Engineer: The target is eukaryotic translation initiation factor 2 subunit 2, from Nematoda.

Target sequence: MREKNPDMATGEKKKFIMRPPQVLRVGTKKTAFANFAEICKSLKRTPKHLLAFLLAELGTSGSIDGNDQLIIKGRFQQKHIESVLRKYIKEYVTCHTCKSADTVLQKDTRLFFLQCETCGSRCSVATIKSGFQAVTTRRAQARAAAP

Starting binder: QYERTMRLLERIARREGDENAAFYFEFYFRQNGIRDLSLDDARRILRREADNSSFRRLLDYLEEEEN

Predicted structure:
Amino acid sequence: MREKNPDMATGEKKKFIMRPPQVLRVGTKKTAFANFAEICKSLKRTPKHLLAFLLAELGTSGSIDGNDQLIIKGRFQQKHIESVLRKYIKEYVTCHTCKSADTVLQKDTRLFFLQCETCGSRCSVATIKSGFQAVTTRRAQARAAAP
Amino acid sequence: QYERTMRLLERIARREGDENAAFYFEFYFRQNGIRDLSLDDARRILRREADNSSFRRLLDYLEEEEN
């Protein structure tokens, strides 16, 4: 029996399960987020957007290598990466109103919005600024001043 | 009793210094639209998905608490 509900219940039941960050040391001074690309797919977010957030929160630089792993300068433990990823999910993935994970991030004019597909809520979210991302609420003036 | 189950799991994980394990288990349910969860169901799911390392950690904490 194939699927009576091809998008939701039956096919690959695992397509909505996010694996924890796989974090490896690279030499003495770098960290690899080995399953970075898989996590981006699970969250339905671009690598560029999640990358910018991670680097801003960790206060460092990094790049994606040829195996789609994120290589980060500095030594970070899996728990630290998990905590930063949790912040990202809370702010940019889960609906701020109903907490559903069924959301999309949309650019509208000059702002980014978190659009919930479950309750229909639409909420603006902070633009991610590398090297500057300390407290987005205190920097909300930059978003409001842009248009 | 979804809320009661998740609150218990959060407490257990926090005691072990691993608040993330409970968060990511709850996020699994939010990704899948699951709204009702007993502790027995949670344990069953954690065992089924124990190749996920954060679920394995949470399962281990839960079983240690119960022993």

Analyst: All structures and binding effects here are computed estimates, untested by experiment.

Engineer: Binder Ser54, in helix 4, rests against target Pro20. Is the Ser54Trp design predicted to bind less well than the starting one?

Analyst: No, better binding is predicted. The pose shifts, and tryptophan covers target Met18, Arg19, Pro20, Pro21 and Glu82, hydrogen bonding to the last. Its broad ring probably buries surface that serine cannot reach. This becomes the reference, the design we build on until another beats it.

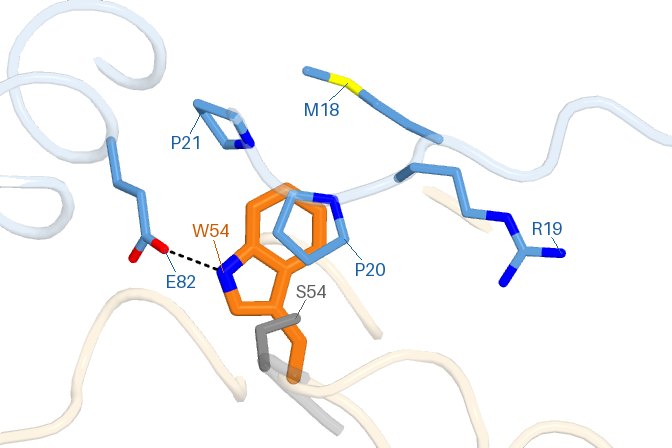
Ser54Trp beside target Met18, Pro20 and Glu82, with the old side chain gray, the new one orange and target residues blue. Here and below, any dashes link polar atoms that lie close in one sampled model; the text follows the consensus of the predictions, so the two can differ.

Engineer: Binder Arg30 touches target Lys99 and shares a backbone hydrogen bond with Ala101; binder Tyr61 has no steady contact. Is Arg30Gln with Tyr61Arg an upgrade or a downgrade?

Analyst: A predicted sideways move, so the reference stays. Gln30 loses the lysine contact but keeps the backbone bond, which needs no particular side chain. Arg61 stays unengaged.

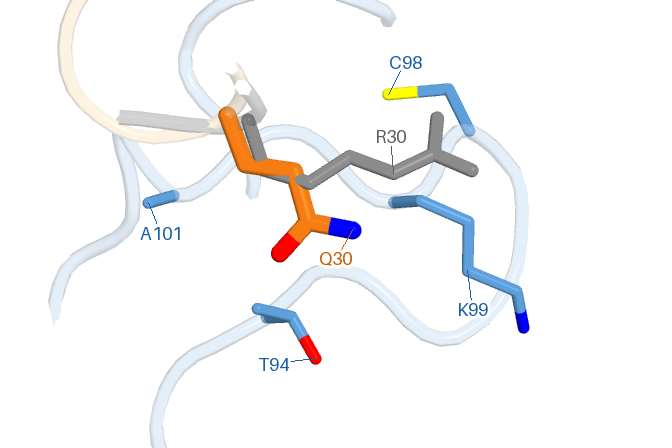
Arg30Gln near target Lys99 and Ala101.

Engineer: Binder Tyr24, in helix 2, lies against target Met18, Arg86 and Ile89 and hydrogen bonds to the backbones of Glu82 and Arg86. Is Tyr24Phe, together with Arg30Gln, likely to strengthen binding?

Analyst: Yes, likely, and both join the reference. Phe24 gives up those bonds but adds target Leu85, while Gln30 behaves as before. This greasy patch may prefer a ring without a hydroxyl, though neither change appears alone.

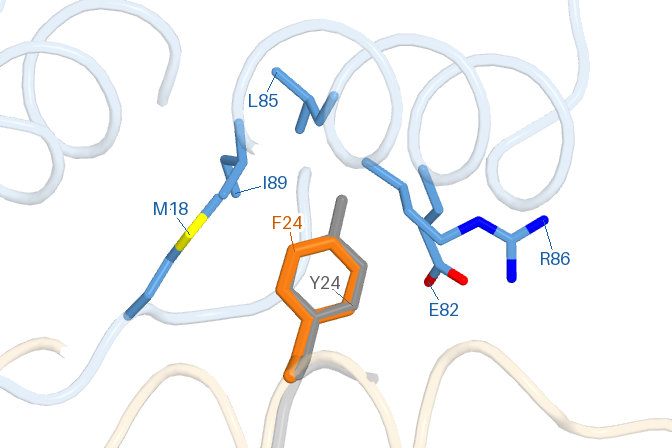
Tyr24Phe among target Met18, Leu85, Arg86 and Ile89.

Engineer: Binder Glu19 forms a salt bridge with target Arg86, and binder Gln31 touches target Phe16 and Ala101 while bonding to Ser42's backbone. Would Glu19Leu with Gln31Lys bind any differently?

Analyst: Yes, far more weakly, by prediction. The pose shifts, Leu19 meets target Glu82, and Lys31 only grazes target Lys99. Losing both polar anchors could explain it, but their shares are unclear.

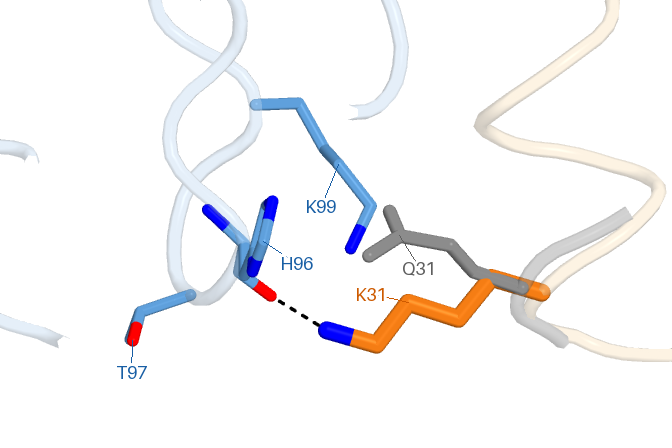
Gln31Lys near target His96, Thr97 and Lys99, with the old binder laid onto the new pose.

Engineer: Binder Asn52, in a loop, bonds to target Met18's backbone and touches Pro20. Rate Asn52Glu as positive, negative or null for predicted affinity.

Analyst: Strongly negative, most likely. Glutamate reaches target Ile17 and forms a salt bridge with Arg19, but the backbone bond disappears. The short amide, which can donate a hydrogen bond, probably fits this target loop better.

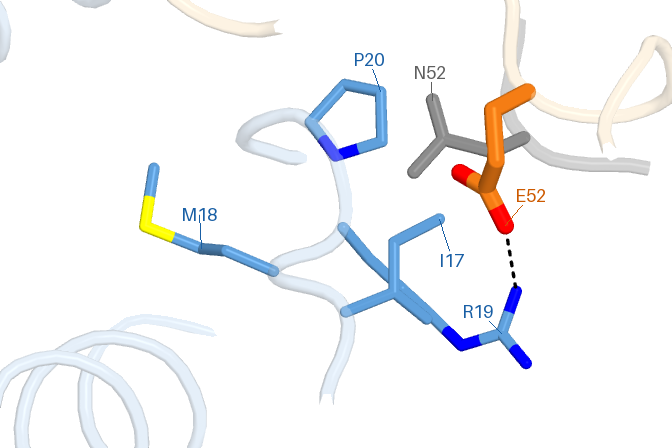
Asn52Glu along target Ile17, Met18, Arg19 and Pro20.

Engineer: Binder Phe27 nestles among target Met18, Leu43, Ile89, Val93, Thr94 and Ala101. Binder Asn32 touches target Lys15 and bonds to Phe16's backbone. Is Phe27Tyr with Asn32Leu expected to bind worse?

Analyst: No, about equally in the predictions, so neither is kept. Tyr27 retains the same neighbors, suggesting room for a hydroxyl. Leu32 trades the old contacts for target Ala9 and Lys13.

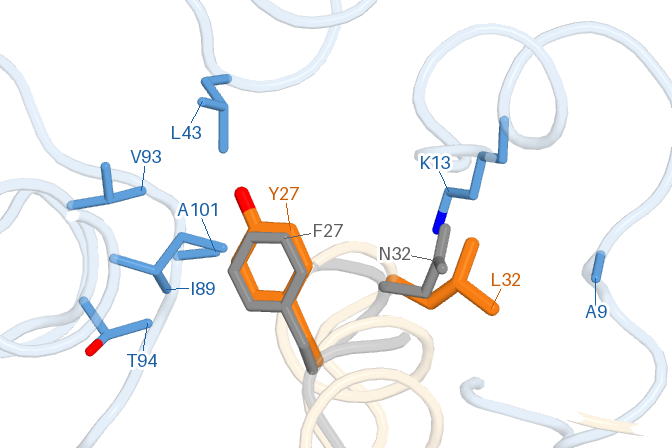
Phe27Tyr and Asn32Leu with target Ala9, Lys13, Leu43, Ile89 and Val93.

Engineer: Binder Glu49, in helix 3, touches target Ile17, while binder Glu65 has no lasting contact. Would weaker binding be expected from Glu49Tyr with Glu65Tyr?

Analyst: No, better binding is expected, and both enter the reference. Tyr49 still touches target Ile17 and Tyr65 finds no partner, so the contacts don't explain the gain.

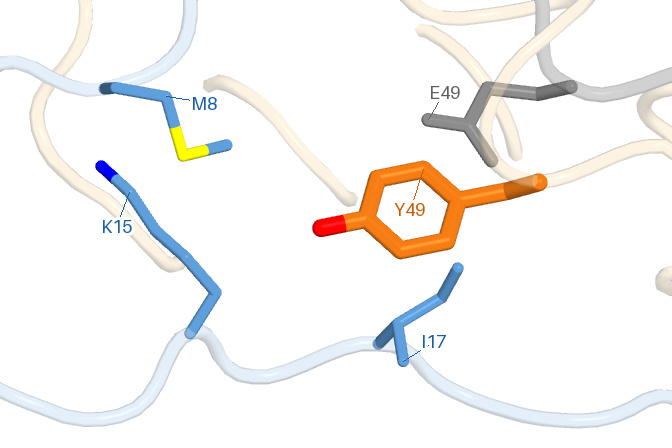
Glu49Tyr near target Met8, Lys15 and Ile17.

Engineer: Binder Phe24 contacts target Met18, Leu85, Arg86 and Ile89, and binder Arg35 brushes target Thr118. Is Phe24Leu with Arg35Trp an upgrade or a downgrade?

Analyst: A large predicted downgrade. Leu24 keeps only target Met18, while Trp35 leans on target Ser100. Leucine may be too small to span the patch, although the tryptophan could contribute.

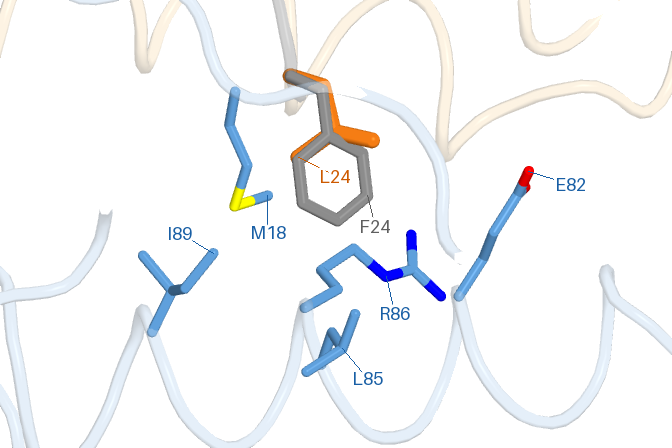
Phe24Leu among target Met18, Leu85, Arg86 and Ile89.

Engineer: Binder Arg48 has no steady partner, and binder Arg57 just reaches target Glu82. Is Arg48Val with Arg57Val likely to strengthen binding?

Analyst: No, it probably weakens it. Neither valine engages the target, so the contacts say little. Both sit in helices, which valine's branched side chain tends to destabilize, and that may be the cost.

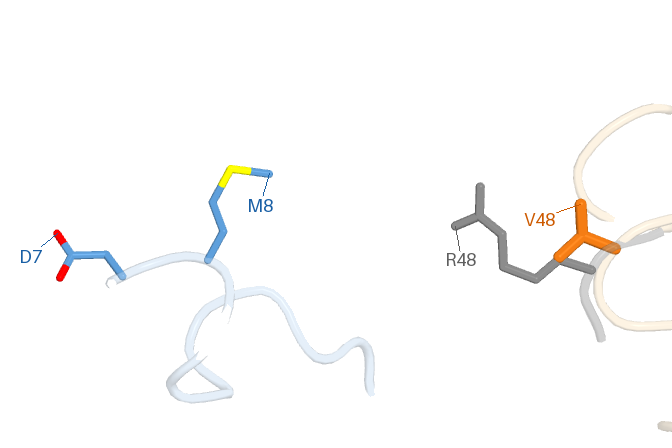
Arg48Val with target Asp7 and Met8.

Engineer: Binder Asn20 hydrogen bonds to target Glu82, Ser83 and Arg86, and binder Phe55 presses on target Ile17. Would Asn20Tyr with Phe55Glu bind any differently?

Analyst: Yes, much weaker binding is predicted, with no reliable placement of the binder. Plausibly, a bulky ring disrupts the polar network, a charge suits the isoleucine poorly, or both.

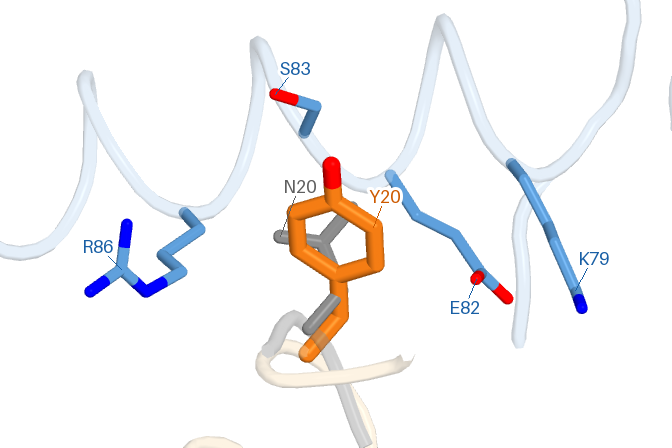
Asn20Tyr with target Glu82, Ser83 and Arg86.

Engineer: Binder Phe23 lies along Arg86, Ile89 and Lys90 on a target helix. How would you rate Phe23Ile for predicted affinity: positive, negative or null?

Analyst: Very negative, most likely. Isoleucine retains only target Arg86, and neighboring binder Phe24 loses target Leu85. A flat ring presumably covers this helix face in a way a shorter, branched chain cannot.

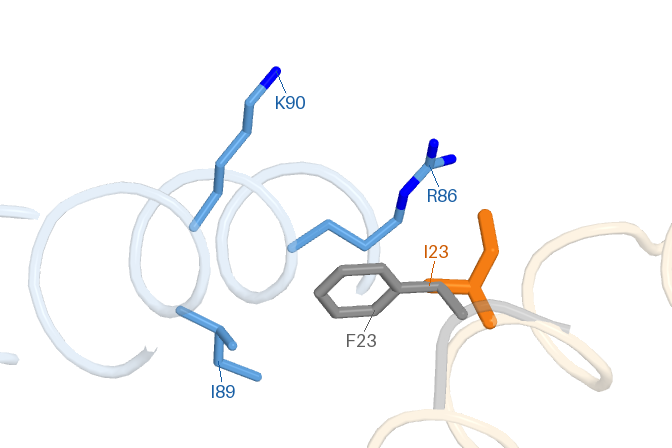
Phe23Ile beside target Arg86, Ile89 and Lys90.

Engineer: Binder Asn20 has its bonds to target Glu82, Ser83 and Arg86, while binder Ile45 makes no stable contact. Is Asn20His with Ile45Phe predicted to bind worse?

Analyst: Yes, it is expected to. His20 touches target Glu82 and Ser83 but bonds only to the glutamate, and Phe45 skims target Ile17. The thinner hydrogen bond network is one possible cause.

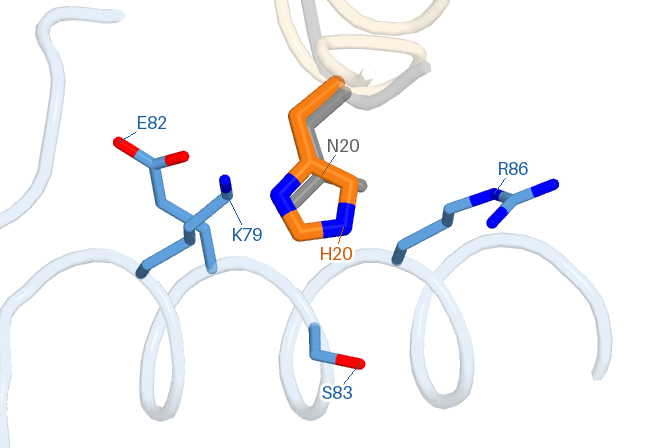
Asn20His facing target Glu82, Ser83 and Arg86.

Engineer: Binder Phe29 has no regular target contact, and binder Tyr49 rests on target Ile17. Would Phe29Leu with Tyr49Asn be expected to bind less well?

Analyst: Yes, weaker binding is predicted. Asn49 leaves the isoleucine to bond with target Lys15, and binder Gln30 and Gln31 lose their bonds to the target backbone. Leu29 remains unengaged. Lost cover over the isoleucine or altered packing within the binder could be responsible.

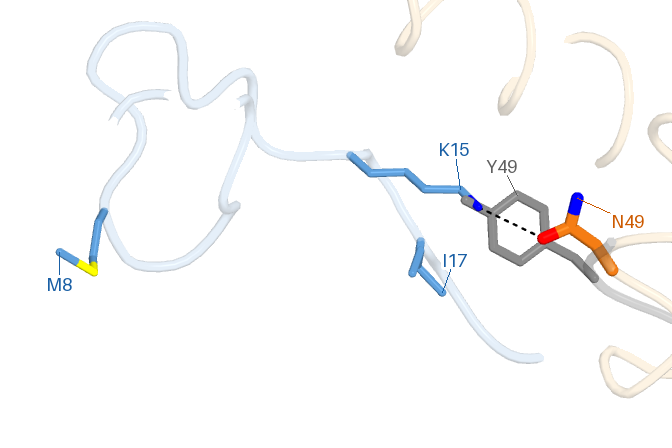
Tyr49Asn near target Met8, Lys15 and Ile17.

Engineer: Binder Tyr28 lies across target Lys15, Phe16 and Ile17; binder Arg44 lacks a steady partner. Is Tyr28Lys with Arg44Met an upgrade or a downgrade?

Analyst: A steep downgrade in the predictions, leaving no trustworthy pose. A flexible, charged lysine may be a poor substitute for a ring supporting that target loop, though the two changes cannot be separated.

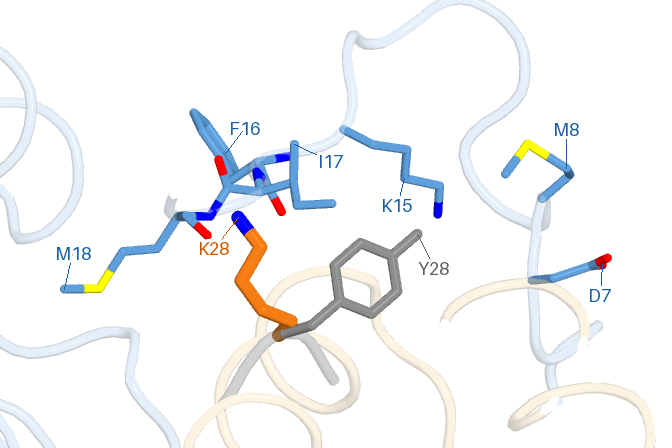
Tyr28Lys near target Lys15, Phe16 and Ile17, with the variant laid onto the earlier design's pose.

Engineer: Take binder Asn20, bonded to target Glu82, Ser83 and Arg86, and the binder's unengaged Arg48. Is Asn20Asp with Arg48Glu likely to strengthen binding?

Analyst: No, it probably weakens it. Asp20 forms a salt bridge with target Arg86 but puts negative charge beside Glu82, and Glu48 finds no partner. A neutral amide, able to donate and accept hydrogen bonds, seems better suited between opposite charges, though Arg48Glu may also matter.

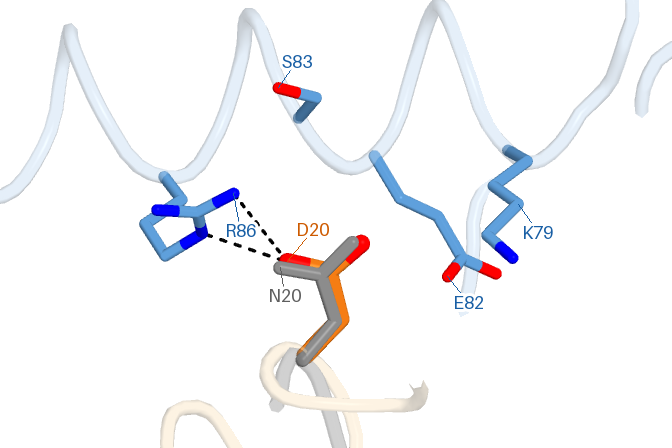
Asn20Asp beside target Glu82, Ser83 and Arg86.

Engineer: Binder Phe27 occupies the largely nonpolar site around target Met18, Leu43, Ile89 and Val93. Would Phe27Gln bind any differently from the reference?

Analyst: Yes, far more weakly, as modeled. Glutamine hardly reaches target Ile89 and Thr94, and binder Gln30 loses its backbone bond. Since tyrosine keeps the contacts here, the site appears to need a large ring.

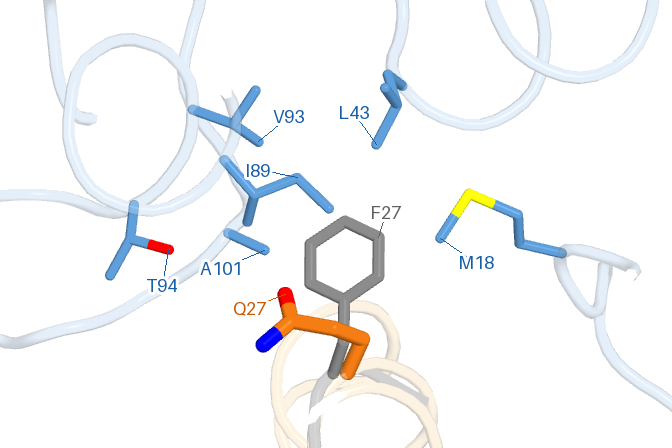
Phe27Gln among target Met18, Leu43, Ile89, Val93 and Thr94.

Engineer: Binder Asp40 has no persistent contact, and binder Phe55 sits against target Ile17. Is Asp40Glu with Phe55Ala expected to bind worse?

Analyst: Yes, much worse, by prediction. Glu40 stays unengaged, Ala55 scarcely meets the isoleucine, and binder Phe27 and Gln31 lose target Met18 and Phe16, respectively. Removing the ring may loosen nearby packing, though that change is not isolated.

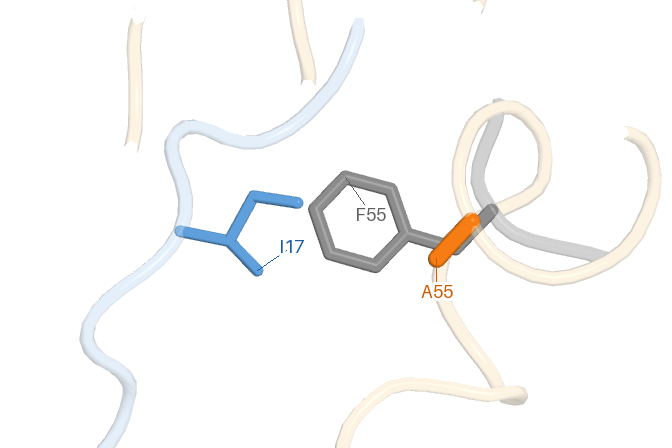
Phe55Ala beside target Ile17.

Engineer: Which design comes out best?

Analyst: The reference carrying Tyr24Phe, Arg30Gln, Glu49Tyr, Ser54Trp and Glu65Tyr. It is predicted to bind far better than the start, with a confidently modeled interface.

Its sequence: QYERTMRLLERIARREGDENAAFFFEFYFQQNGIRDLSLDDARRILRRYADNSWFRRLLDYLEEYEN

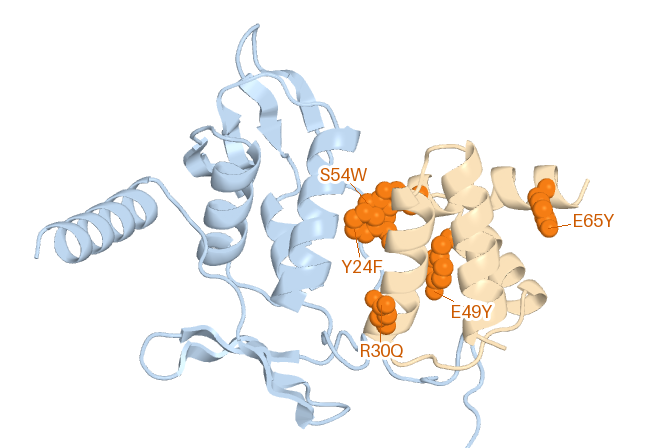
The whole final complex, target pale blue and binder pale orange, with side chains that differ from the start as orange spheres.

Engineer: What does this target want from a binder?

Analyst: The predictions favor an aromatic face on binder helix 2: Phe23 and Phe24 against the target helix around Ile89, phenylalanine or tyrosine at 27 by target Leu43 and Val93, and Tyr28 on the target loop around Phe16. Binder Tyr49 and Phe55 cover target Ile17, while binder Trp54 spans target Met18 to Pro21 and reaches Glu82.

Around those rings, they favor neutral amides: binder Asn20 between target Glu82 and Arg86, and binder Asn52, and perhaps Gln31, bonding to target backbone. They disfavor replacing the rings with smaller or charged side chains, and trading the asparagines' hydrogen bonds for salt bridges. The evidence is cleanest at binder positions 23, 27, 52 and 54, each changed on its own.